User: The target is the UPF0235 protein glr3835 from Gloeobacter violaceus: MRSPLPPMPDPEAFPPGAVSVDAGGITLTVWAQPRASCSEVVGWQQNAFKVRLAAPPVEGKANAECVALIAAFFGVPRRQVSLVQGQQGRHKKIRIEAPADLLLVALQKLS

The starting design is a 93-residue minibinder: SLLEDLIYQAIKYLGEADDPEERENIYNMSRNAMRDILKSVSREERREGLELLRELFRKYYGEMSEEQREAIRRFIREIEELIREINEEEDRQ

Here is the predicted structure of the unmutated complex.
Amino acid sequence: MRSPLPPMPDPEAFPPGAVSVDAGGITLTVWAQPRASCSEVVGWQQNAFKVRLAAPPVEGKANAECVALIAAFFGVPRRQVSLVQGQQGRHKKIRIEAPADLLLVALQKLS
Amino acid sequence: SLLEDLIYQAIKYLGEADDPEERENIYNMSRNAMRDILKSVSREERREGLELLRELFRKYYGEMSEEQREAIRRFIREIEELIREINEEEDRQ
């Protein structure tokens, strides 16, 4: 089926450098704040997708919680979300493998 | 509108997915985004969105497999229920 013209959300609607689109999905620049009382998506802050994590700032735990939170936000299986950069820091790049158009629509609900 | 965009994308990807696991993933992504977006629009916009969804399903019906059709029927039923729930919550406030 070919839909004649579903509008693709404009990547420029997001902060500069926060979202990178390719054929297999998106890569999201994430600012992760550990030691929160609960894990939650905050929204856009300082050109990044800010999240709070109910996890200590221990690399394996905070990274796993971050990936889990992002997967839950988009409604995708955890295996389709991976940490590609920033394992040791609070600024991370997270890849989500899913149809980019749907991922971008999901991000725009934060606007 | 963001609601219309989501409806177009959901029909497109549910109607094109041949793999059952990919189709279920698309279903879950679409439902997840729809919940928040439906809460953010008016009751009239919810009604218009449901009409658009049904119109697109009818329009592309012949190009789909029966498995794709069933996924979209399930999606429509879930959106109807979600709209009912949101409208009822608003009526209690």
């Amino acid at each position: 089926m070919r839909s004649p013209l579903p509008p693709m959300p404009d990547p420029e609607a997001f902060p500069p450098g926060a979202v990178s689109v390719d054929a297999g999905g998106i890569t999201l620049t994430v600012w992760a704040q550990p030691r929160a009382s609960c894990s939650e998506v905050v929204g856009w802050q300082q050109n990044a997708f800010k999240v709070r994590l109910a996890a200590p700032p221990v690399e394996g735990k905070a990274n796993a919680e971050c990936v889990a939170l992002i997967a839950a936000f988009f409604g995708v299986p955890r295996r389709q979300v991976s940490l590609v950069q920033g394992q040791q820091g609070r600024h991370k790049k997270i890849r989500i493998e899913a149809p980019a158009d749907l991922l971008l629509v999901a991000l725009q609900k934060l606007s | 509108s963001l609601l219309e965009d989501l409806i177009y994308q959901a029909i497109k990807y549910l109607g094109e997915a041949d793999d059952p696991e990919e189709r279920e993933n698309i279903y879950n992504m679409s439902r997840n985004a729809m919940r928040d977006i439906l809460k953010s629009v008016s009751r009239e916009e919810r009604r218009e969105g449901l009409e658009l969804l049904r119109e697109l399903f009818r329009k592309y019906y012949g190009e789909m497999s029966e498995e794709q059709r069933e996924a979209i029927r399930r999606f429509i039923r879930e959106i109807e229920e979600l709209i009912r729930e949101i409208n009822e919550e608003e009526d209690r406030q």

Where does it sit?

Reply: Its first two helices cover a nonpolar patch around target V76, P77, A98, P99, L102, L103 and V105, bordered by charged R79, D101 and K109. The target's N-terminal tail lies alongside. All structures and binding outcomes here are computed predictions, not laboratory measurements.

User: What does D5T+M29L do?

Reply: It is expected to hurt, so the starting design remains the current lead. Binder M29, in helix 2, lies against target V76, A98, L102 and L103. The shorter, branched leucine keeps the last two but trades the others for target F74. T5 meets target P6, while binder K12 loses its salt bridge to target D101. Either change could be responsible.

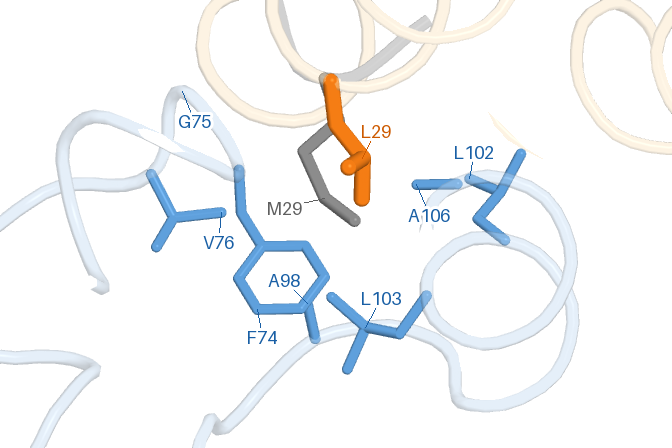
M29L among target F74, V76, A98, L102 and L103, with the old side chain gray, the new one orange and target residues blue. Here and below, any dashes link polar atoms that lie close in one sampled model; a bond that most other predictions lack is treated as absent in the text.

User: And A33I alone?

Reply: Predicted binding is about the same, and the change is not kept. Binder A33, in helix 2, only grazes target A106 and K109. Isoleucine reaches far enough to rest on target L102 and A106, a reasonable nonpolar match that brings no clear benefit.

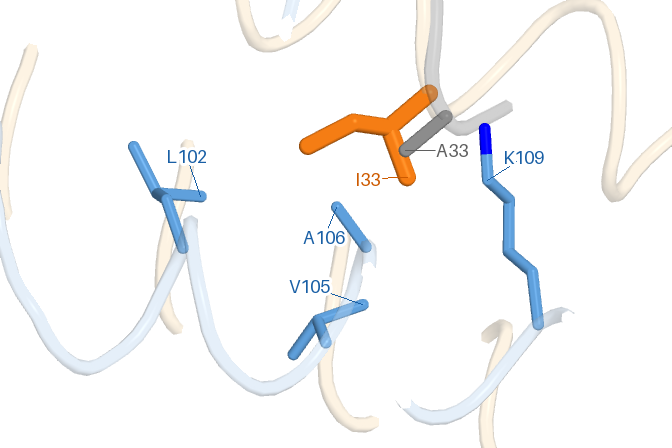
A33I beside target L102, V105, A106 and K109.

User: How about I37D+E63W?

Reply: This mutant is expected to hurt badly and is dropped. Originally, binder I37 brushes target V105 and K109, and binder E63 brushes target M1. The mutant cannot be placed reliably on the target, and such faint contacts do not explain so large a loss.

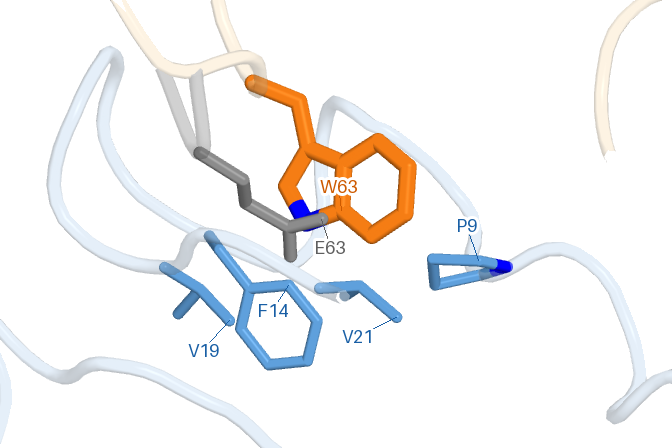
E63W near target P9, F14, V19 and V21, with the old binder laid onto the new pose.

User: What happens with Y13H+I37L?

Reply: The pair is expected to hurt, leaving the current lead in place. In helix 1, histidine preserves tyrosine's contacts with target P99, D101 and L102, including the hydrogen bond to D101. L37 has no lasting contact, and binder K12 loses its salt bridge to target D101. The two effects cannot be separated.

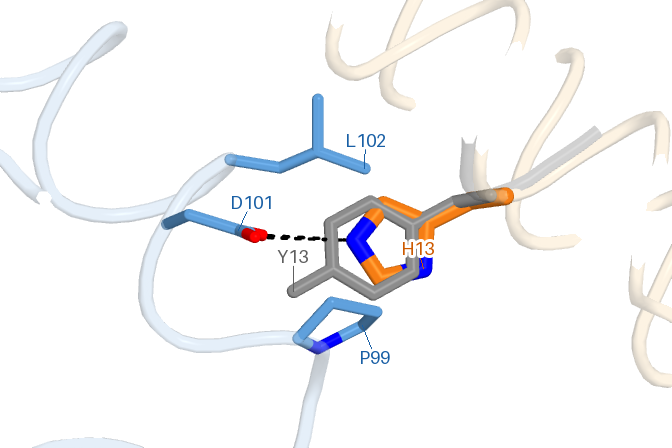
Y13H beside target P99, D101 and L102.

User: And N25M+A33I?

Reply: This is expected to help greatly, and it becomes the current lead. Binder N25, in helix 2, touches target P77 and hydrogen-bonds to Q80. Methionine gives up that bond but spreads across target V76, P77, Q80 and A98. I33 again meets target L102 and A106. Since A33I alone makes little difference, N25M probably drives the gain, its long, flexible side chain covering nonpolar surface that asparagine misses.

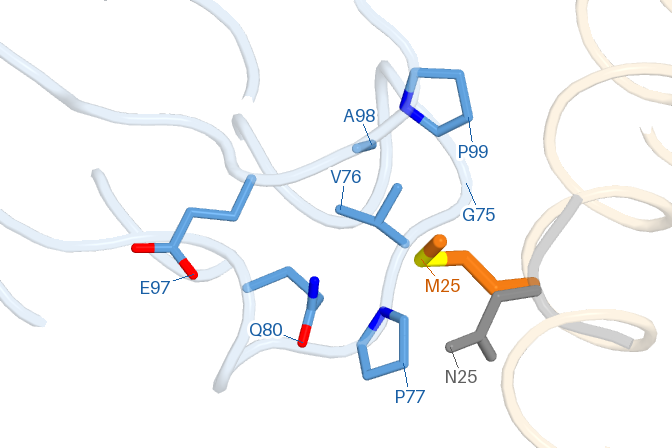
N25M among target V76, P77, Q80 and A98.

User: What does N28R+I33A do to that design?

Reply: Little change is expected, so the current lead stays. R28 sits more fully against target G75 than asparagine does, while A33 keeps target A106 but lets go of L102. This fits the idea that isoleucine at 33 is dispensable, although R28 could be masking a loss.

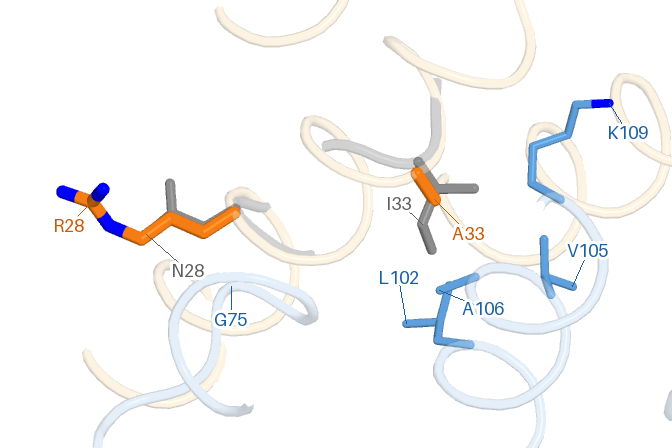
I33A and N28R with target G75, L102, A106 and K109.

User: How does Y13H+E21D fare?

Reply: It is expected to help, and both changes join the current lead. H13 retains tyrosine's contacts with target P99, D101 and L102. The shorter D21 loses glutamate's salt bridge to target R79, which therefore seems unnecessary. Elsewhere, binder L6 regains target V105, binder K12 pairs with target D101 again, and binder I26 meets target P99.

A small shift in seating may explain the gain. Y13H also appears in an unfavorable mutant of the starting design, so histidine cannot simply take the credit.

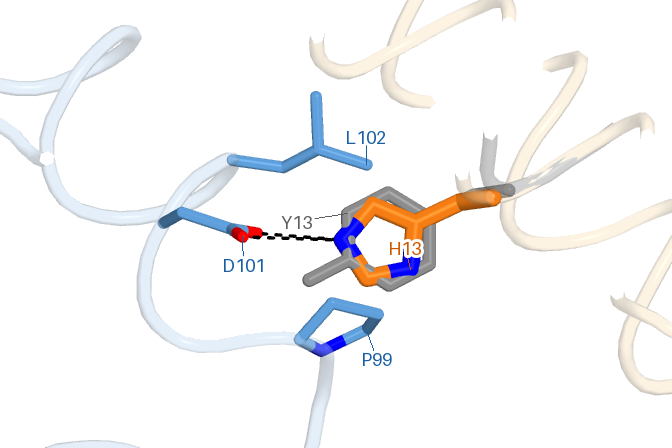
Y13H with target P99, D101 and L102 around it.

User: What about I11F+I33W?

Reply: Together they are expected to hurt, and neither is kept. Binder position 11 has no stable target contact either way. W33 leaves target L102 for F73, hydrogen-bonding to its backbone, while binder I26 loses target P99. The bulky ring may displace helix 2, though F11 could instead disturb the binder's own packing.

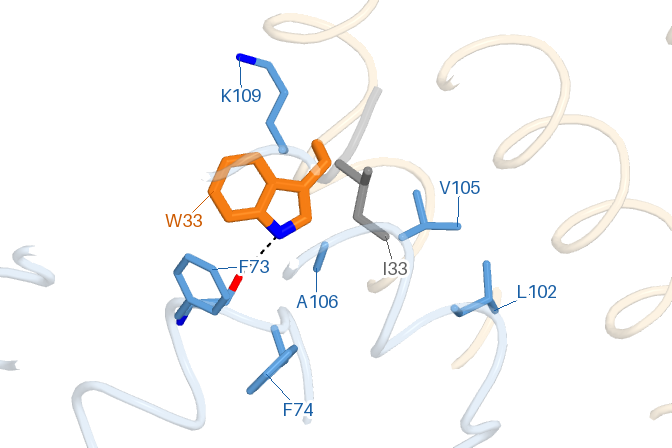
I33W near target F73, L102, A106 and K109.

User: And Y27F+S40M?

Reply: The prediction is essentially unchanged, as is the current lead. Neither original helix 2 residue holds a target contact. F27 adds none, and M40 only skims target K109, so the interface gains little.

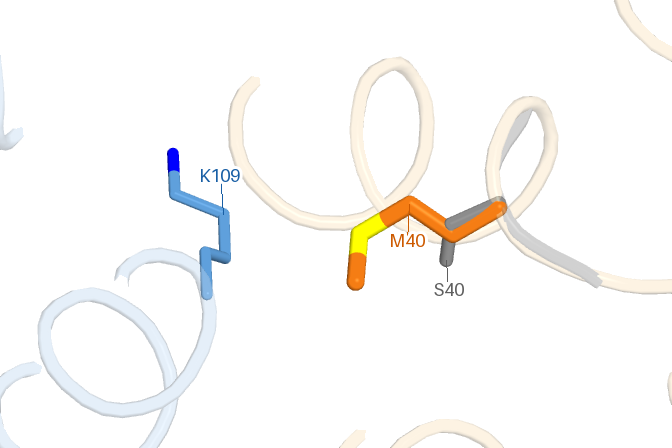
S40M beside target K109.

User: What comes of R43P+A71I?

Reply: No real effect is expected, and the pair is set aside. These positions, in binder helices 3 and 4, stay clear of the target before and after. Proline can break a helix, but no cost shows here.

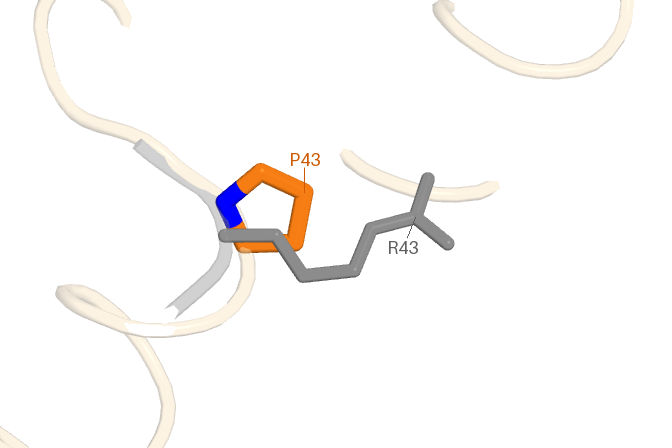
R43P, with no target residue close enough to be drawn.

User: How about M29W+Y60W?

Reply: It is expected to hurt severely, so the current lead stands. Binder M29 nestles among target V76, A98, P99, L102 and L103, while binder Y60 touches target R2. The mutant has no dependable bound arrangement. Tryptophan is plausibly too large for the space around 29, but Y60W may contribute too.

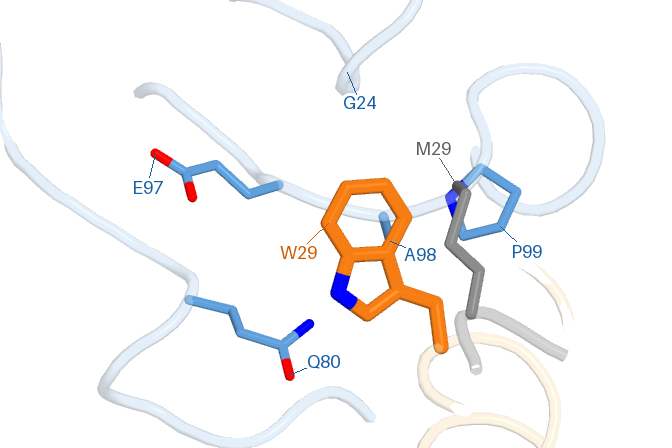
M29W near target Q80, E97, A98 and P99, with the old binder laid onto the new pose.

User: What does N32F do?

Reply: Binding is expected to stay about level, and N32 is retained. Phenylalanine replaces a hydrogen bond to the backbone of target F73 with packing along target A72 through G75. Meanwhile, binder M25 loses target V76, so gains and losses may cancel.

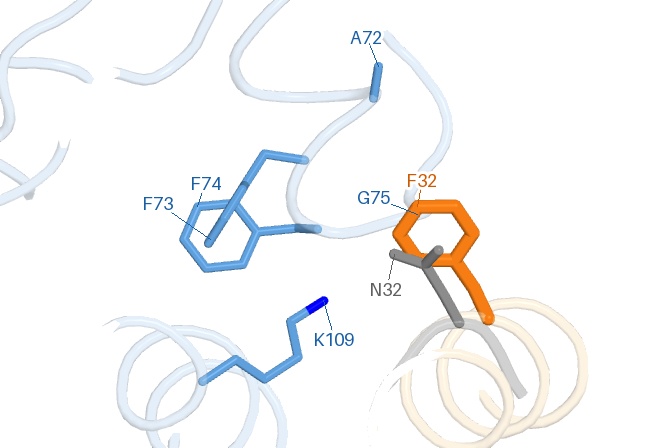
N32F beside target A72, F73, F74 and G75.

User: And Q9L?

Reply: This change is expected to help, and the mutant becomes the current lead. Binder Q9, in helix 1, rests on target D101 and L102. Leucine keeps both and adds target P6. A nonpolar side chain probably suits the space between that proline and leucine, enough to outweigh losing binder L6's contact with target V105 and binder K12's salt bridge to target D101.

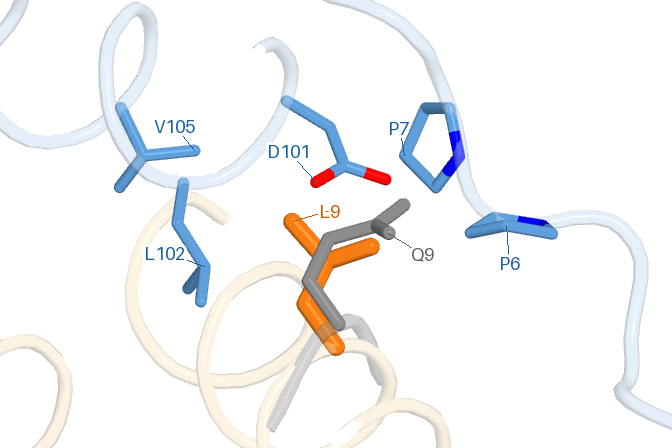
Q9L among target P6, P7, D101, L102 and V105.

User: What about N32Y on that background?

Reply: Tyrosine is expected to hurt and is not adopted. N32 now lightly touches target A72 through G75, whereas Y32 settles only on G75. Binder M25, M29 and I33 lose target V76, P99 and L102, respectively, suggesting that accommodating this ring loosens helix 2's fit.

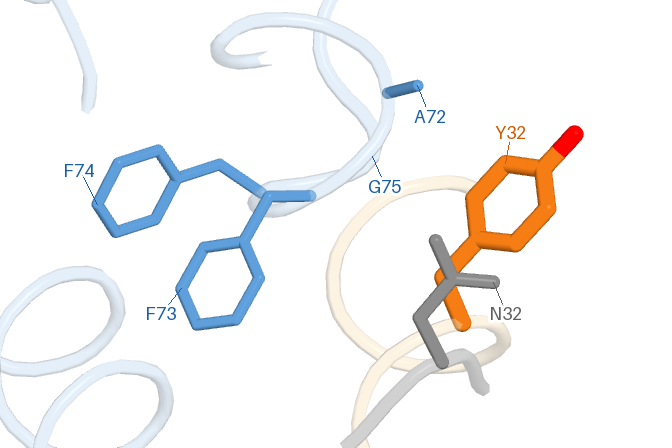
N32Y next to target A72, F73, F74 and G75.

User: How does M29L+I86A fare?

Reply: It is expected to hurt, so the current lead holds. L29 gains target F74 but gives up A98 and P99. Binder position 86, in helix 4, is off the interface either way. Both mutants containing M29L lose target A98, which suggests that methionine's reach matters, though neither isolates the change.

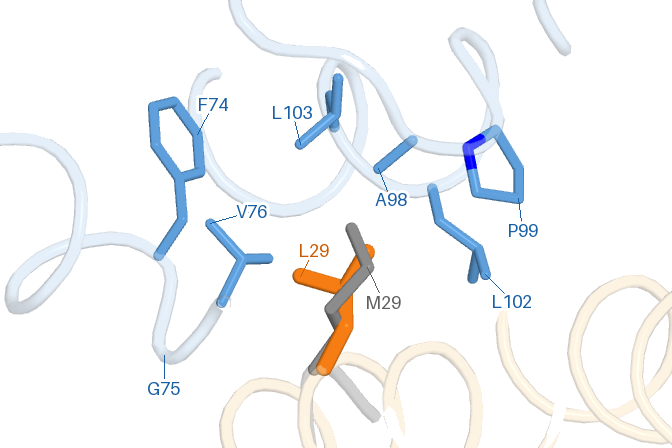
M29L among target F74, V76, A98, P99, L102 and L103.

User: And L2Q+H13K?

Reply: This mutant is expected to be roughly neutral and is not carried forward. Binder L2 lies against target V105, Q108 and K109, while glutamine only grazes the last two. K13 keeps target P99 and L102 and exchanges the hydrogen bond to D101 for a salt bridge. Both changes may be harmless, or one may offset the other.

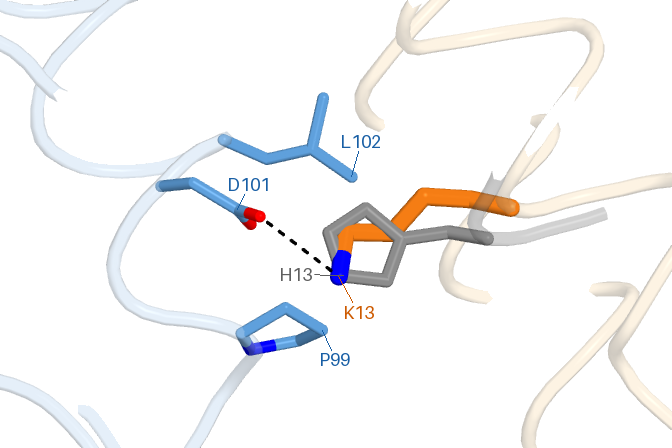
H13K beside target P99, D101 and L102.

User: What happens with M25N+I37E?

Reply: The combination is expected to hurt a great deal and is discarded. N25 recovers its hydrogen bond to target Q80 but abandons V76 and A98. Binder M29 also loses target P99, and binder I33 loses target L102. E37 turns a faint contact with target K109 into a salt bridge. Given the earlier gain with N25M, lost nonpolar packing is the likeliest cause.

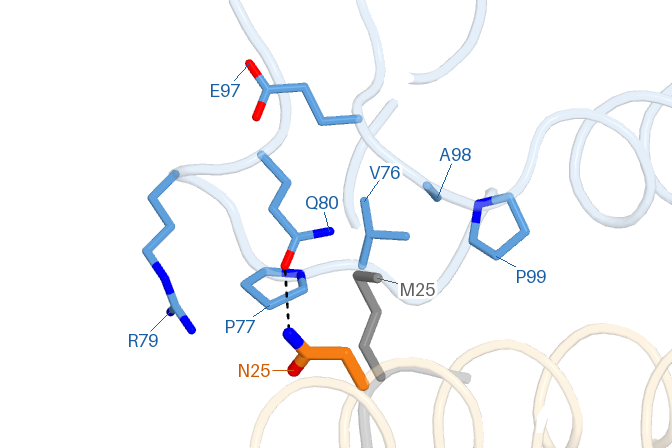
M25N near target V76, P77, Q80 and A98.

User: And G15L+M25Y?

Reply: These changes are expected to hurt substantially, and neither is kept. Y25 holds target P77 and Q80 and reaches P99, but loses V76 and A98. L15 touches target M1, where glycine has no contact. A rigid ring probably follows this surface less well than methionine, although added bulk at 15 could also matter.

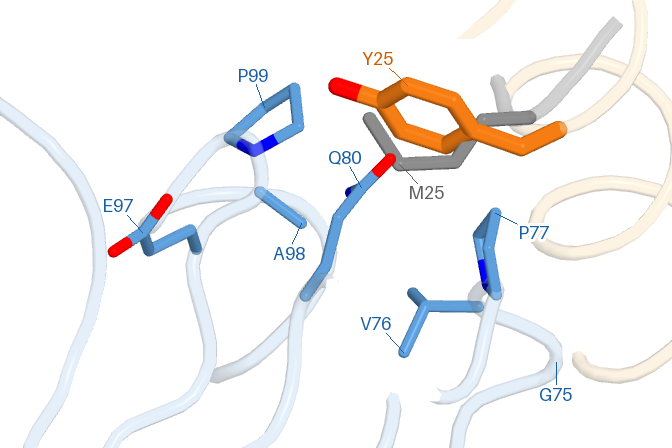
M25Y among target V76, P77, Q80, A98 and P99.

User: Which design comes out best overall?

Reply: The one carrying Q9L+Y13H+E21D+N25M+A33I: SLLEDLIYLAIKHLGEADDPDEREMIYNMSRNIMRDILKSVSREERREGLELLRELFRKYYGEMSEEQREAIRRFIREIEELIREINEEEDRQ

It is predicted to bind far better than the starting design, with a confidently modelled interface.

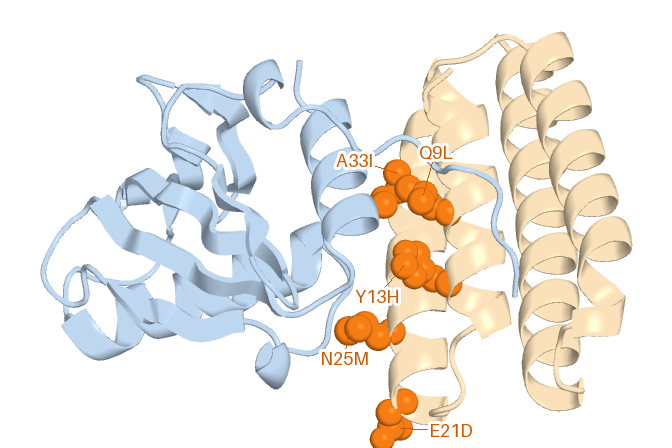
The whole final complex, with the target pale blue, the binder pale orange and side chains that differ from the start as orange spheres.

User: What does this target want from a binder?

Reply: The predictions favor flexible nonpolar side chains at binder positions 25 and 29, where methionines together cover target V76, P77, A98, P99, L102 and L103. The evidence is strongest at 25, since 29 never changes alone. They also favor leucine at 9, between target P6 and L102. At 13, tyrosine, histidine and lysine all lie over target P99 and L102 while offering a polar partner to D101, with no clear preference among them. Position 33 accepts alanine or isoleucine.

The predictions disfavor tyrosine at 32 and, from paired changes, asparagine or tyrosine at 25, leucine or tryptophan at 29, tryptophan at 33 and acidic residues at 37. Salt bridges at the rim appear expendable, and extra contacts are no guarantee of improvement. The favored designs keep target V76 and A98 covered by both methionines.